# Side-chain replacements in a minibinder against a Nocardia protein

The target is the pyridoxamine 5'-phosphate oxidase N-terminal domain-containing protein from Nocardia.

Target sequence: MRRLEVAEIGELLGLDVVAHLSTIDSQGYPHVTPIWFLWEDGRIYLTSYPGRPHLGRIMRNPKVGLVIDVEAELRADGERPNKQVRLVGDATVSVDPDETWTRRIQAKYIDNTVAPGAVDRAMARGRVVVAIAPRKITAVASV

Starting binder sequence: SNLEDLFAKALAYVFGITEEEAKEMLERDGYDFLGISPENMKLFMRIILEAHGGEVPEDIKEGLQ

In silico complex, binder last:
Amino acid sequence: MRRLEVAEIGELLGLDVVAHLSTIDSQGYPHVTPIWFLWEDGRIYLTSYPGRPHLGRIMRNPKVGLVIDVEAELRADGERPNKQVRLVGDATVSVDPDETWTRRIQAKYIDNTVAPGAVDRAMARGRVVVAIAPRKITAVASV
Amino acid sequence: SNLEDLFAKALAYVFGITEEEAKEMLERDGYDFLGISPENMKLFMRIILEAHGGEVPEDIKEGLQ
Repeated sequence: MRRLEVAEIGELLGLDVVAHLSTIDSQGYPHVTPIWFLWEDGRIYLTSYPGRPHLGRIMRNPKVGLVIDVEAELRADGERPNKQVRLVGDATVSVDPDETWTRRIQAKYIDNTVAPGAVDRAMARGRVVVAIAPRKITAVASV
Repeated sequence: SNLEDLFAKALAYVFGITEEEAKEMLERDGYDFLGISPENMKLFMRIILEAHGGEVPEDIKEGLQ
């Protein structure tokens, strides 16, 4: 197992893979929510419709976890190589000015050459922004 | 609580649905209000109303005082 270099972390967080957000409920149980995200200026950004339960959890307890991973095909040595970024941090909720964060996140995952106009049609009306300030990042390659 | 009812009212306004439908949506999705401070509930409501835009209904404005 090796640690990823800073450039490799940025490349991994730039992929259109689903992140898994962990939030803590009022009884102390973790919940895991698949979600689209953007990495910028040392923070994770995501947007959500206001009724999503993870928002209430964050408003109660801003401590969150997040992971992304990429797994390769099985090798002859029996290993499935994996690269992952795991983080813990503090989340805040705010308005999305002019839906800017929502547009940027949607553009990361939606290919306009395949689905012209889909970003505008899928625009979250009234989505809020969650910004995660990492406290600790662990980024590794399994092999 | 009065803040839980106000939150359902704010969601109903934002999504263009009835307050009853908003309450059903929140209950079905397992939304848990326990332990959210009154200040954070009001802050969250102000955030979602600002994100939606338009004129906030007067009864919602009064509830956020």

All structures and binding effects described here are predicted by computer, not measured in a laboratory.

Step 1. Problem: The binder's first helix changes phenylalanine 15 to threonine, and its loop changes glycine 35 to aspartate. How does this compare with the starting design? Solution: The two are about level by the score, so the start remains the incumbent, the best design so far. Phe15 rests against target Tyr49, whereas Thr15 only grazes target Arg125. Asp35 adds a hydrogen bond to target Ser26, which binder Leu34 no longer touches. Gains and losses may cancel.

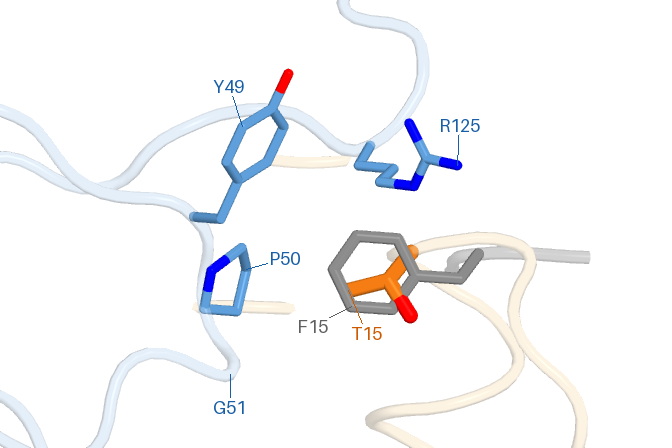
Phenylalanine 15 to threonine near target Tyr49 and Arg125, with the old side chain gray, the new one orange and target residues blue. Each close-up shows one of several predicted models, with close polar atoms joined by dashes; the text counts only contacts that most of the models share.

Step 2. Problem: What follows from changing tyrosine 31 to leucine and phenylalanine 33 to lysine in the binder's loop? Solution: The variant is far inferior by the score and is discarded. Tyr31 covers target Gly51, Arg52, Pro53 and Gly56 and hydrogen bonds to the Gly56 backbone, while Phe33 has no consistent contact. The variant cannot be placed reliably on the target. Losing the tyrosine is the likelier cause, though this step does not isolate it.

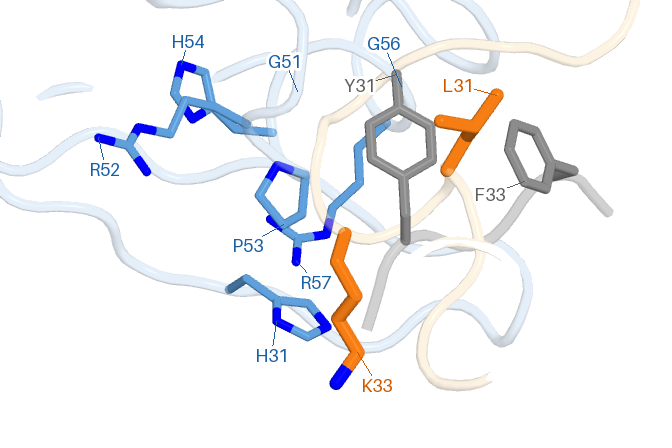
Tyrosine 31 to leucine and phenylalanine 33 to lysine, overlaid on the incumbent's pose near target Gly51, Pro53 and Gly56.

Step 3. Problem: The binder's loop changes aspartate 32 to glutamate. How does it fare? Solution: By the score it is inferior, and Asp32 stays. Both residues hydrogen bond to target Ser26 and form a salt bridge with target Arg60. Glu32 adds backbone-mediated hydrogen bonds with both, but its longer side chain brings a negative charge close to target Asp25. That repulsion may outweigh the added bonds.

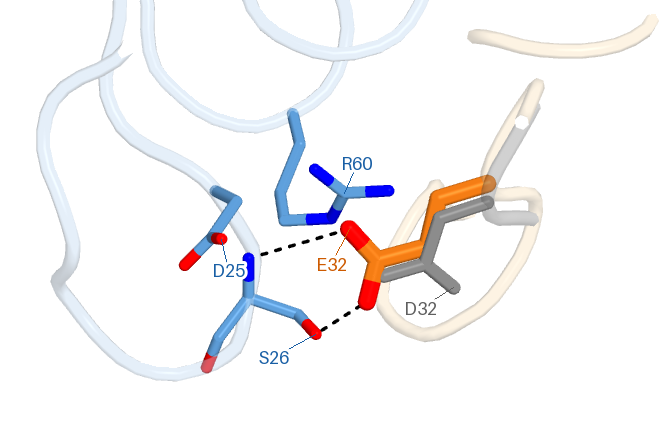
Aspartate 32 to glutamate beside target Asp25, Ser26 and Arg60.

Step 4. Problem: What is the effect of leucine 26 to glycine in the binder's second helix? Solution: The replacement is inferior by the score and is not kept. Leu26 only brushes target Gly51, yet without it the binding arrangement becomes uncertain. Contacts explain little here; flexible glycine may weaken the helix or the binder's own core.

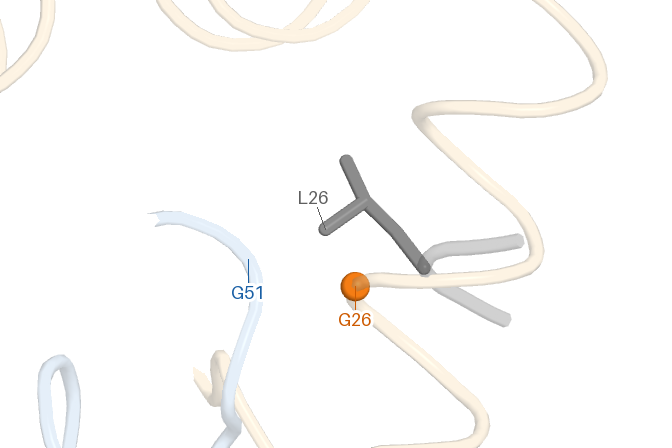
Leucine 26 to glycine near target Gly51.

Step 5. Problem: In the binder's third helix, how does phenylalanine 44 to valine compare? Solution: It is far inferior by the score, and the incumbent stands. Phe44 lies on a hydrophobic patch of target Leu55, Met59 and Val93. With valine no dependable complex emerges, perhaps because this short, beta-branched residue reaches the patch poorly and is less suited to a helix.

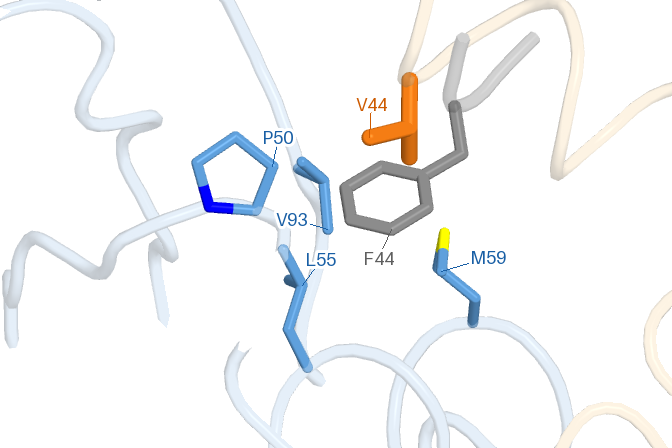
Phenylalanine 44 to valine with target Leu55, Met59 and Val93.

Step 6. Problem: The same binder helix changes isoleucine 47 to tryptophan. What results? Solution: The score rates the variant far inferior, so Ile47 remains. Isoleucine nestles among target Val93, Ser94, Val95 and Val128. The variant's placement is uncertain, and a reasonable inference is that the bulky indole ring does not fit this site.

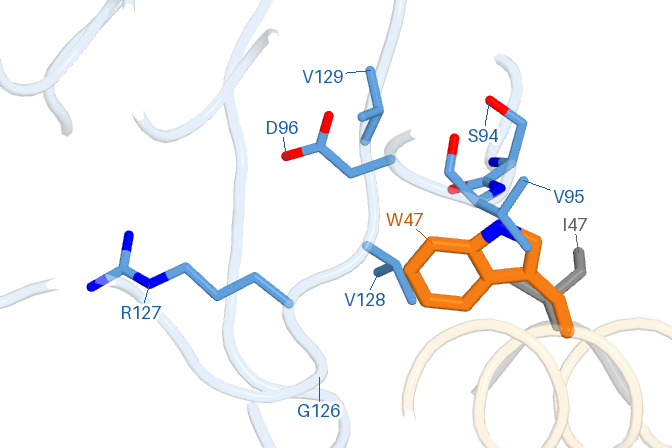
Isoleucine 47 to tryptophan, overlaid on the incumbent's pose near target Ser94, Val95 and Val128.

Step 7. Problem: How does the binder respond to leucine 34 to glutamine in its loop? Solution: The score is essentially unchanged, and the incumbent is retained. Both side chains lie against target Ser26, and the Gln34 backbone also hydrogen bonds to target Arg60. This position appears not to require a hydrophobic residue.

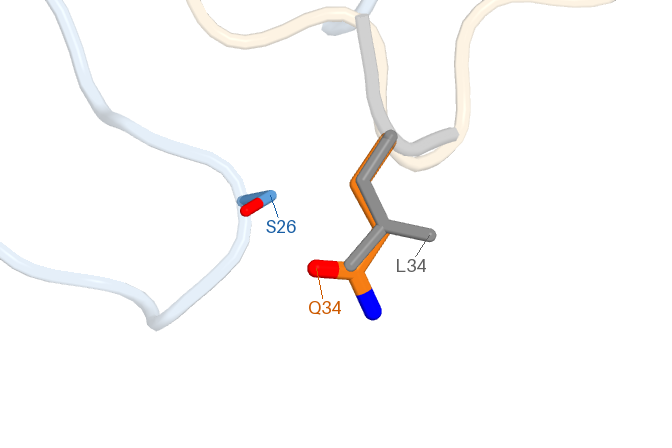
Leucine 34 to glutamine beside target Ser26.

Step 8. Problem: What does phenylalanine 44 to leucine do in the binder's third helix? Solution: This design is superior by the score and becomes the incumbent. Leu44 keeps the contacts with target Leu55 and Met59 but gives up target Val93, so contacts alone do not explain the gain. Leucine reaches farther than valine and favors helices, and it may settle into the patch more easily than a rigid ring.

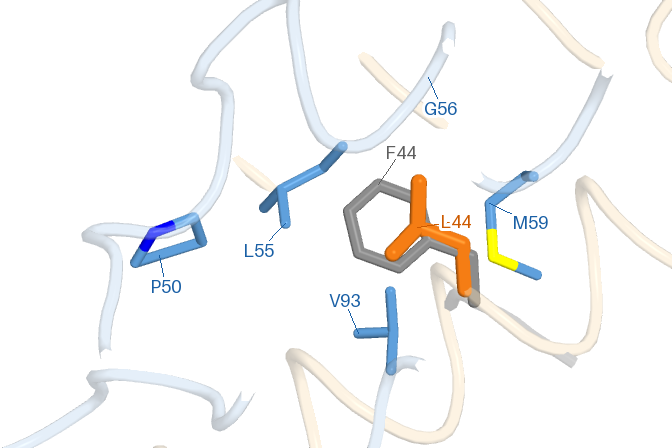
Phenylalanine 44 to leucine with target Leu55, Met59 and Val93.

Step 9. Problem: The binder changes phenylalanine 15 to tryptophan in its first helix and aspartate 32 to isoleucine in its loop. Where does that leave it? Solution: It is far inferior by the score, and neither replacement is kept. In the incumbent, Phe15 touches target Pro50, while Asp32 bonds with target Ser26 and Arg60. The variant has no trustworthy docked position. Isoleucine's side chain can form neither hydrogen bonds nor a salt bridge, and tryptophan may crowd its site, but their effects cannot be separated.

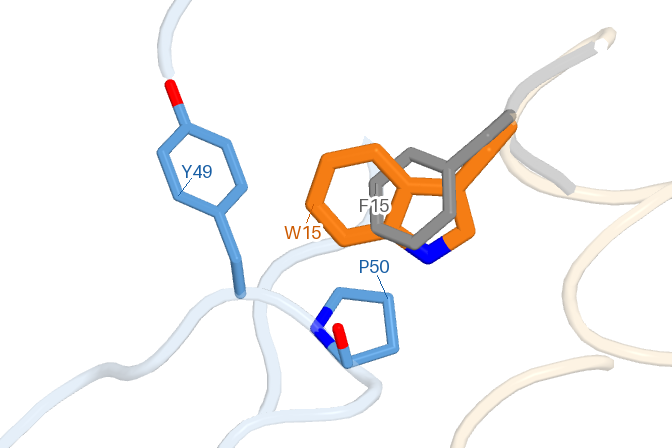
Phenylalanine 15 to tryptophan, overlaid on the incumbent's pose near target Tyr49 and Pro50.

Step 10. Problem: What comes of aspartate 29 to leucine in the binder's second helix? Solution: The designs roughly tie by the score, so Asp29 stays. Either residue leans on target Pro53, and the variant adds a hydrogen bond from binder Tyr31 to the backbone of target Arg52. The proline contact seems indifferent to charge.

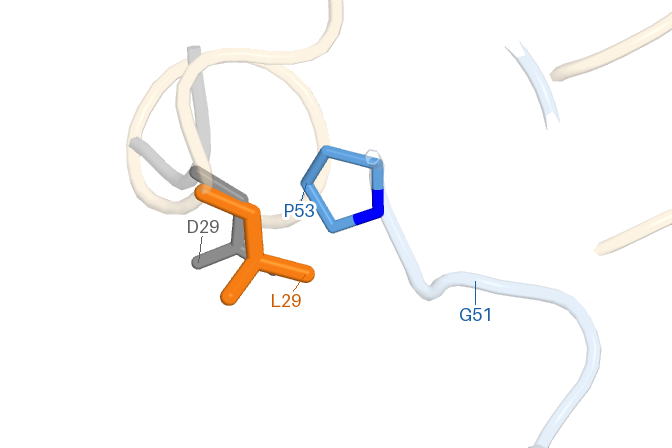
Aspartate 29 to leucine near target Gly51 and Pro53.

Step 11. Problem: Leucine 34 to glutamate in the binder's loop accompanies alanine 51 to serine in its third helix. How does the pair fare? Solution: The pair is superior by the score, and both enter the incumbent. Glu34 still touches target Ser26 and trades a backbone hydrogen bond with target Arg60 for a bond to target Gln27. Where Ala51 rests on target Gly126, Ser51 hydrogen bonds to the backbone of target Asp96. Either new polar contact may help, and neither can take sole credit.

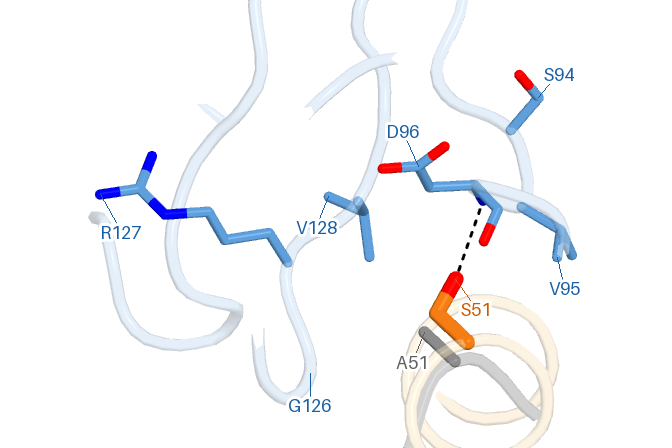
Alanine 51 to serine near target Asp96 and Gly126.

Step 12. Problem: What happens with isoleucine 47 to glycine in the binder's third helix? Solution: By the score the result is far inferior, and it is dropped. Glycine has no side chain to fill the space among target Val93, Ser94, Val95 and Val128, and no reliable complex is predicted. Lost hydrophobic packing and a looser helix are both plausible causes.

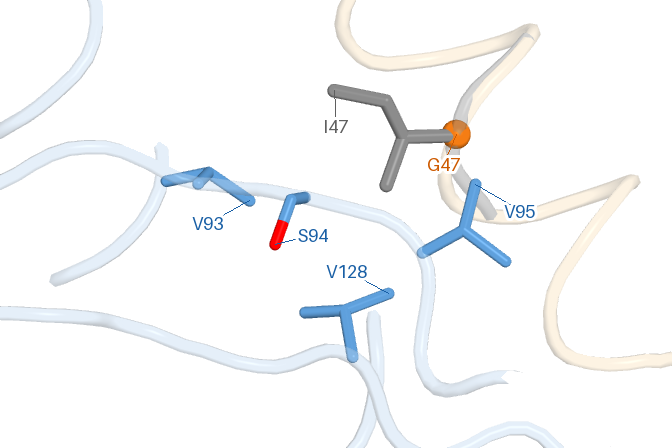
Isoleucine 47 to glycine, overlaid on the incumbent's pose near target Val93, Val95 and Val128.

Step 13. Problem: The binder's first helix changes leucine 11 to phenylalanine. How does it compare? Solution: The variant is far inferior by the score, so Leu11 stays. Both residues contact target Pro50 and Gly51, but elsewhere binder Asp29 leaves target Pro53 and binder Asp32 loses its bond to the backbone of target Ser26. The larger ring may nudge the binder out of alignment.

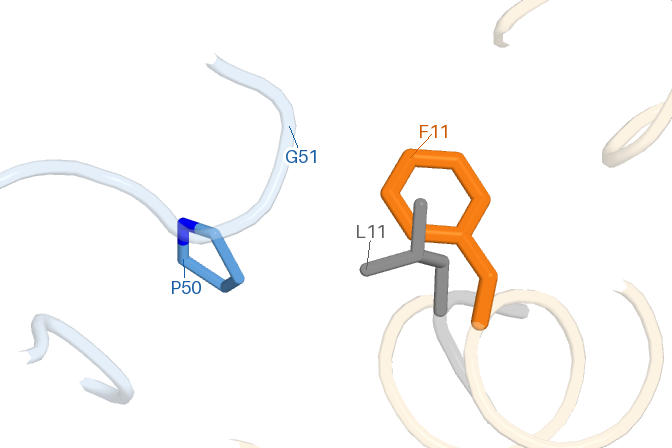
Leucine 11 to phenylalanine beside target Pro50 and Gly51.

Step 14. Problem: What is the effect of glutamate 34 to lysine, a charge reversal in the binder's loop? Solution: The score hardly moves, and the incumbent keeps Glu34. Lys34 still touches target Ser26 but lacks the hydrogen bond to target Gln27. That bond therefore seems dispensable, which suggests, without proving, that Ser51 matters more in step 11.

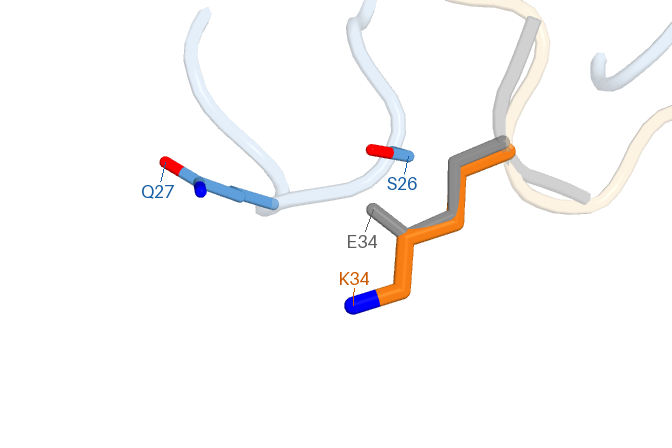
Glutamate 34 to lysine near target Ser26 and Gln27.

Step 15. Problem: How does isoleucine 47 to leucine fare in the binder's third helix? Solution: Leucine is inferior by the score and is not adopted. It keeps contact with target Val93 and Ser94 but loses Val95 and Val128. New contacts from binder Ser51 to target Gly126 and Arg127 apparently do not compensate. Since the two side chains are isomers, the site seems to select for shape as well as size.

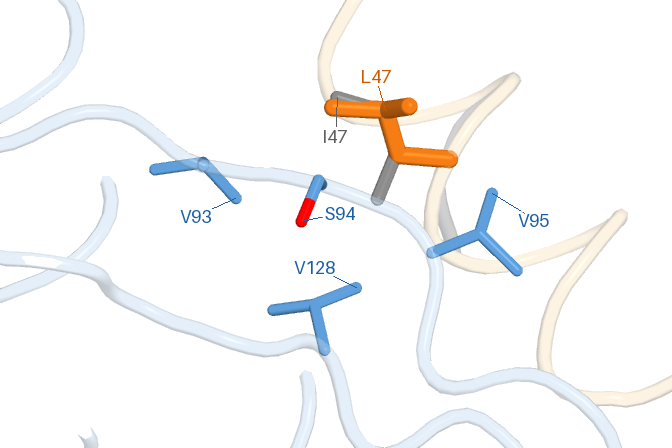
Isoleucine 47 to leucine among target Val93, Ser94, Val95 and Val128.

Step 16. Problem: The binder's first helix changes leucine 11 to valine and valine 14 to leucine. What does the swap do? Solution: It leaves the design far inferior by the score, and the incumbent holds. Val11 loses leucine's contacts with target Pro50 and Gly51, while Leu14 sits against Pro50, which Val14 only skims. The closer contact at position 14 seems no substitute for leucine at 11, though neither replacement is tested alone.

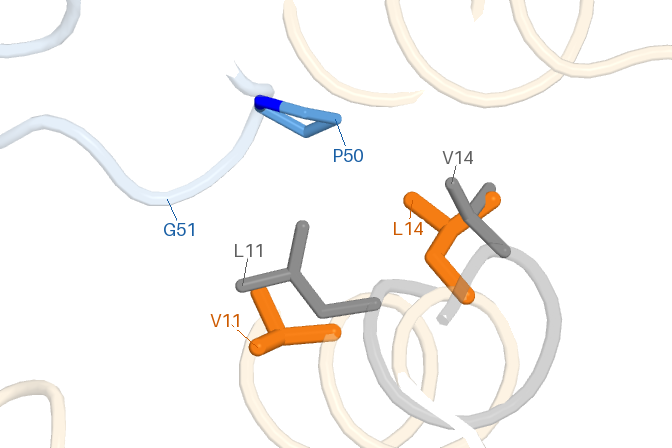
Leucine 11 to valine and valine 14 to leucine near target Pro50 and Gly51.

Step 17. Problem: What follows from tyrosine 31 to valine in the binder's loop, with serine 51 to methionine in its third helix? Solution: The combination is far inferior by the score and is set aside. It removes both the ring that spans target Gly51, Arg52, Pro53 and Gly56 and the hydroxyl that bonds to target Asp96, and the binder's position becomes uncertain. Either loss could be responsible, though the result echoes step 2.

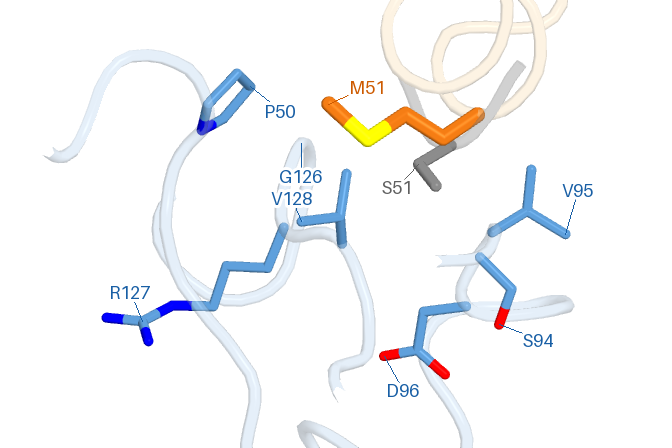
Serine 51 to methionine near target Val95, Asp96 and Gly126.

Step 18. Problem: The binder's loop changes tyrosine 31 to tryptophan. What results? Solution: By the score tryptophan is superior, and it joins the incumbent. Trp31 covers the same target Gly51, Arg52, Pro53 and Gly56, but hydrogen bonds to the backbones of Gly51 and Arg52 instead of Gly56. Binder Ile36 also gains contact with target Arg60. Glycines leave the target backbone accessible, which probably suits a broad, flat ring bearing a hydrogen bond donor.

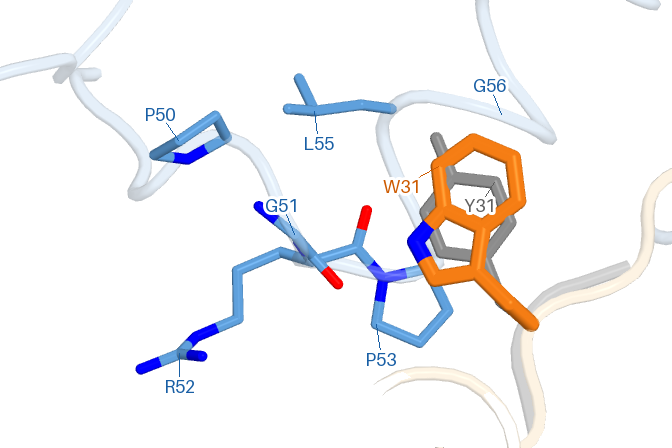
Tyrosine 31 to tryptophan with target Gly51, Arg52, Pro53 and Gly56.

Step 19. Problem: How does tryptophan 31 to leucine in the binder's loop compare? Solution: It is far inferior by the score, so Trp31 remains. Leu31 touches only target Pro53, losing the other packing and both backbone hydrogen bonds. This single replacement supports the inference that the site favors a large ring able to hydrogen bond.

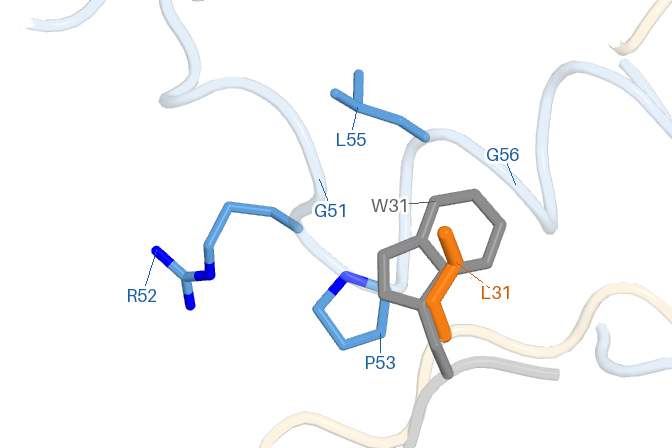
Tryptophan 31 to leucine with target Gly51, Arg52, Pro53 and Gly56.

The best design overall is the incumbent from step 18. It carries tyrosine 31 to tryptophan, leucine 34 to glutamate, phenylalanine 44 to leucine and alanine 51 to serine. It is far superior to the start by the score, and its interface is predicted with confidence.

Final binder sequence: SNLEDLFAKALAYVFGITEEEAKEMLERDGWDFEGISPENMKLLMRIILESHGGEVPEDIKEGLQ

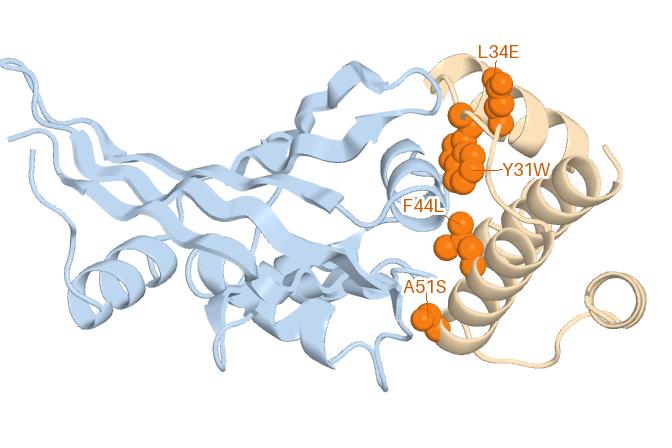
The whole final complex, with the target pale blue, the binder pale orange and side chains that differ from the start as orange spheres.

Against this target, the predictions favor a hydrogen-bonding aromatic at binder position 31, preferably tryptophan, lying along target Gly51, Arg52, Pro53 and Gly56. They also favor closely fitted aliphatic residues: binder Leu11 on target Pro50 and Gly51, binder Leu44 on target Leu55 and Met59, and binder Ile47 among target Val93, Val95 and Val128.

For polar contacts, they favor aspartate at binder position 32, which reaches target Ser26 and Arg60 without crowding Asp25. Serine at 51 may help by bonding to the backbone of target Asp96, although its gain comes paired with binder Glu34. Binder positions 29 and 34 accept both charged and hydrophobic residues.

The predictions argue against trading the ring at binder position 31 for an aliphatic side chain, lengthening the acid at 32, shrinking 44 to valine, changing the size of 11 or the size or shape of 47, and placing glycine at helical positions 26 and 47.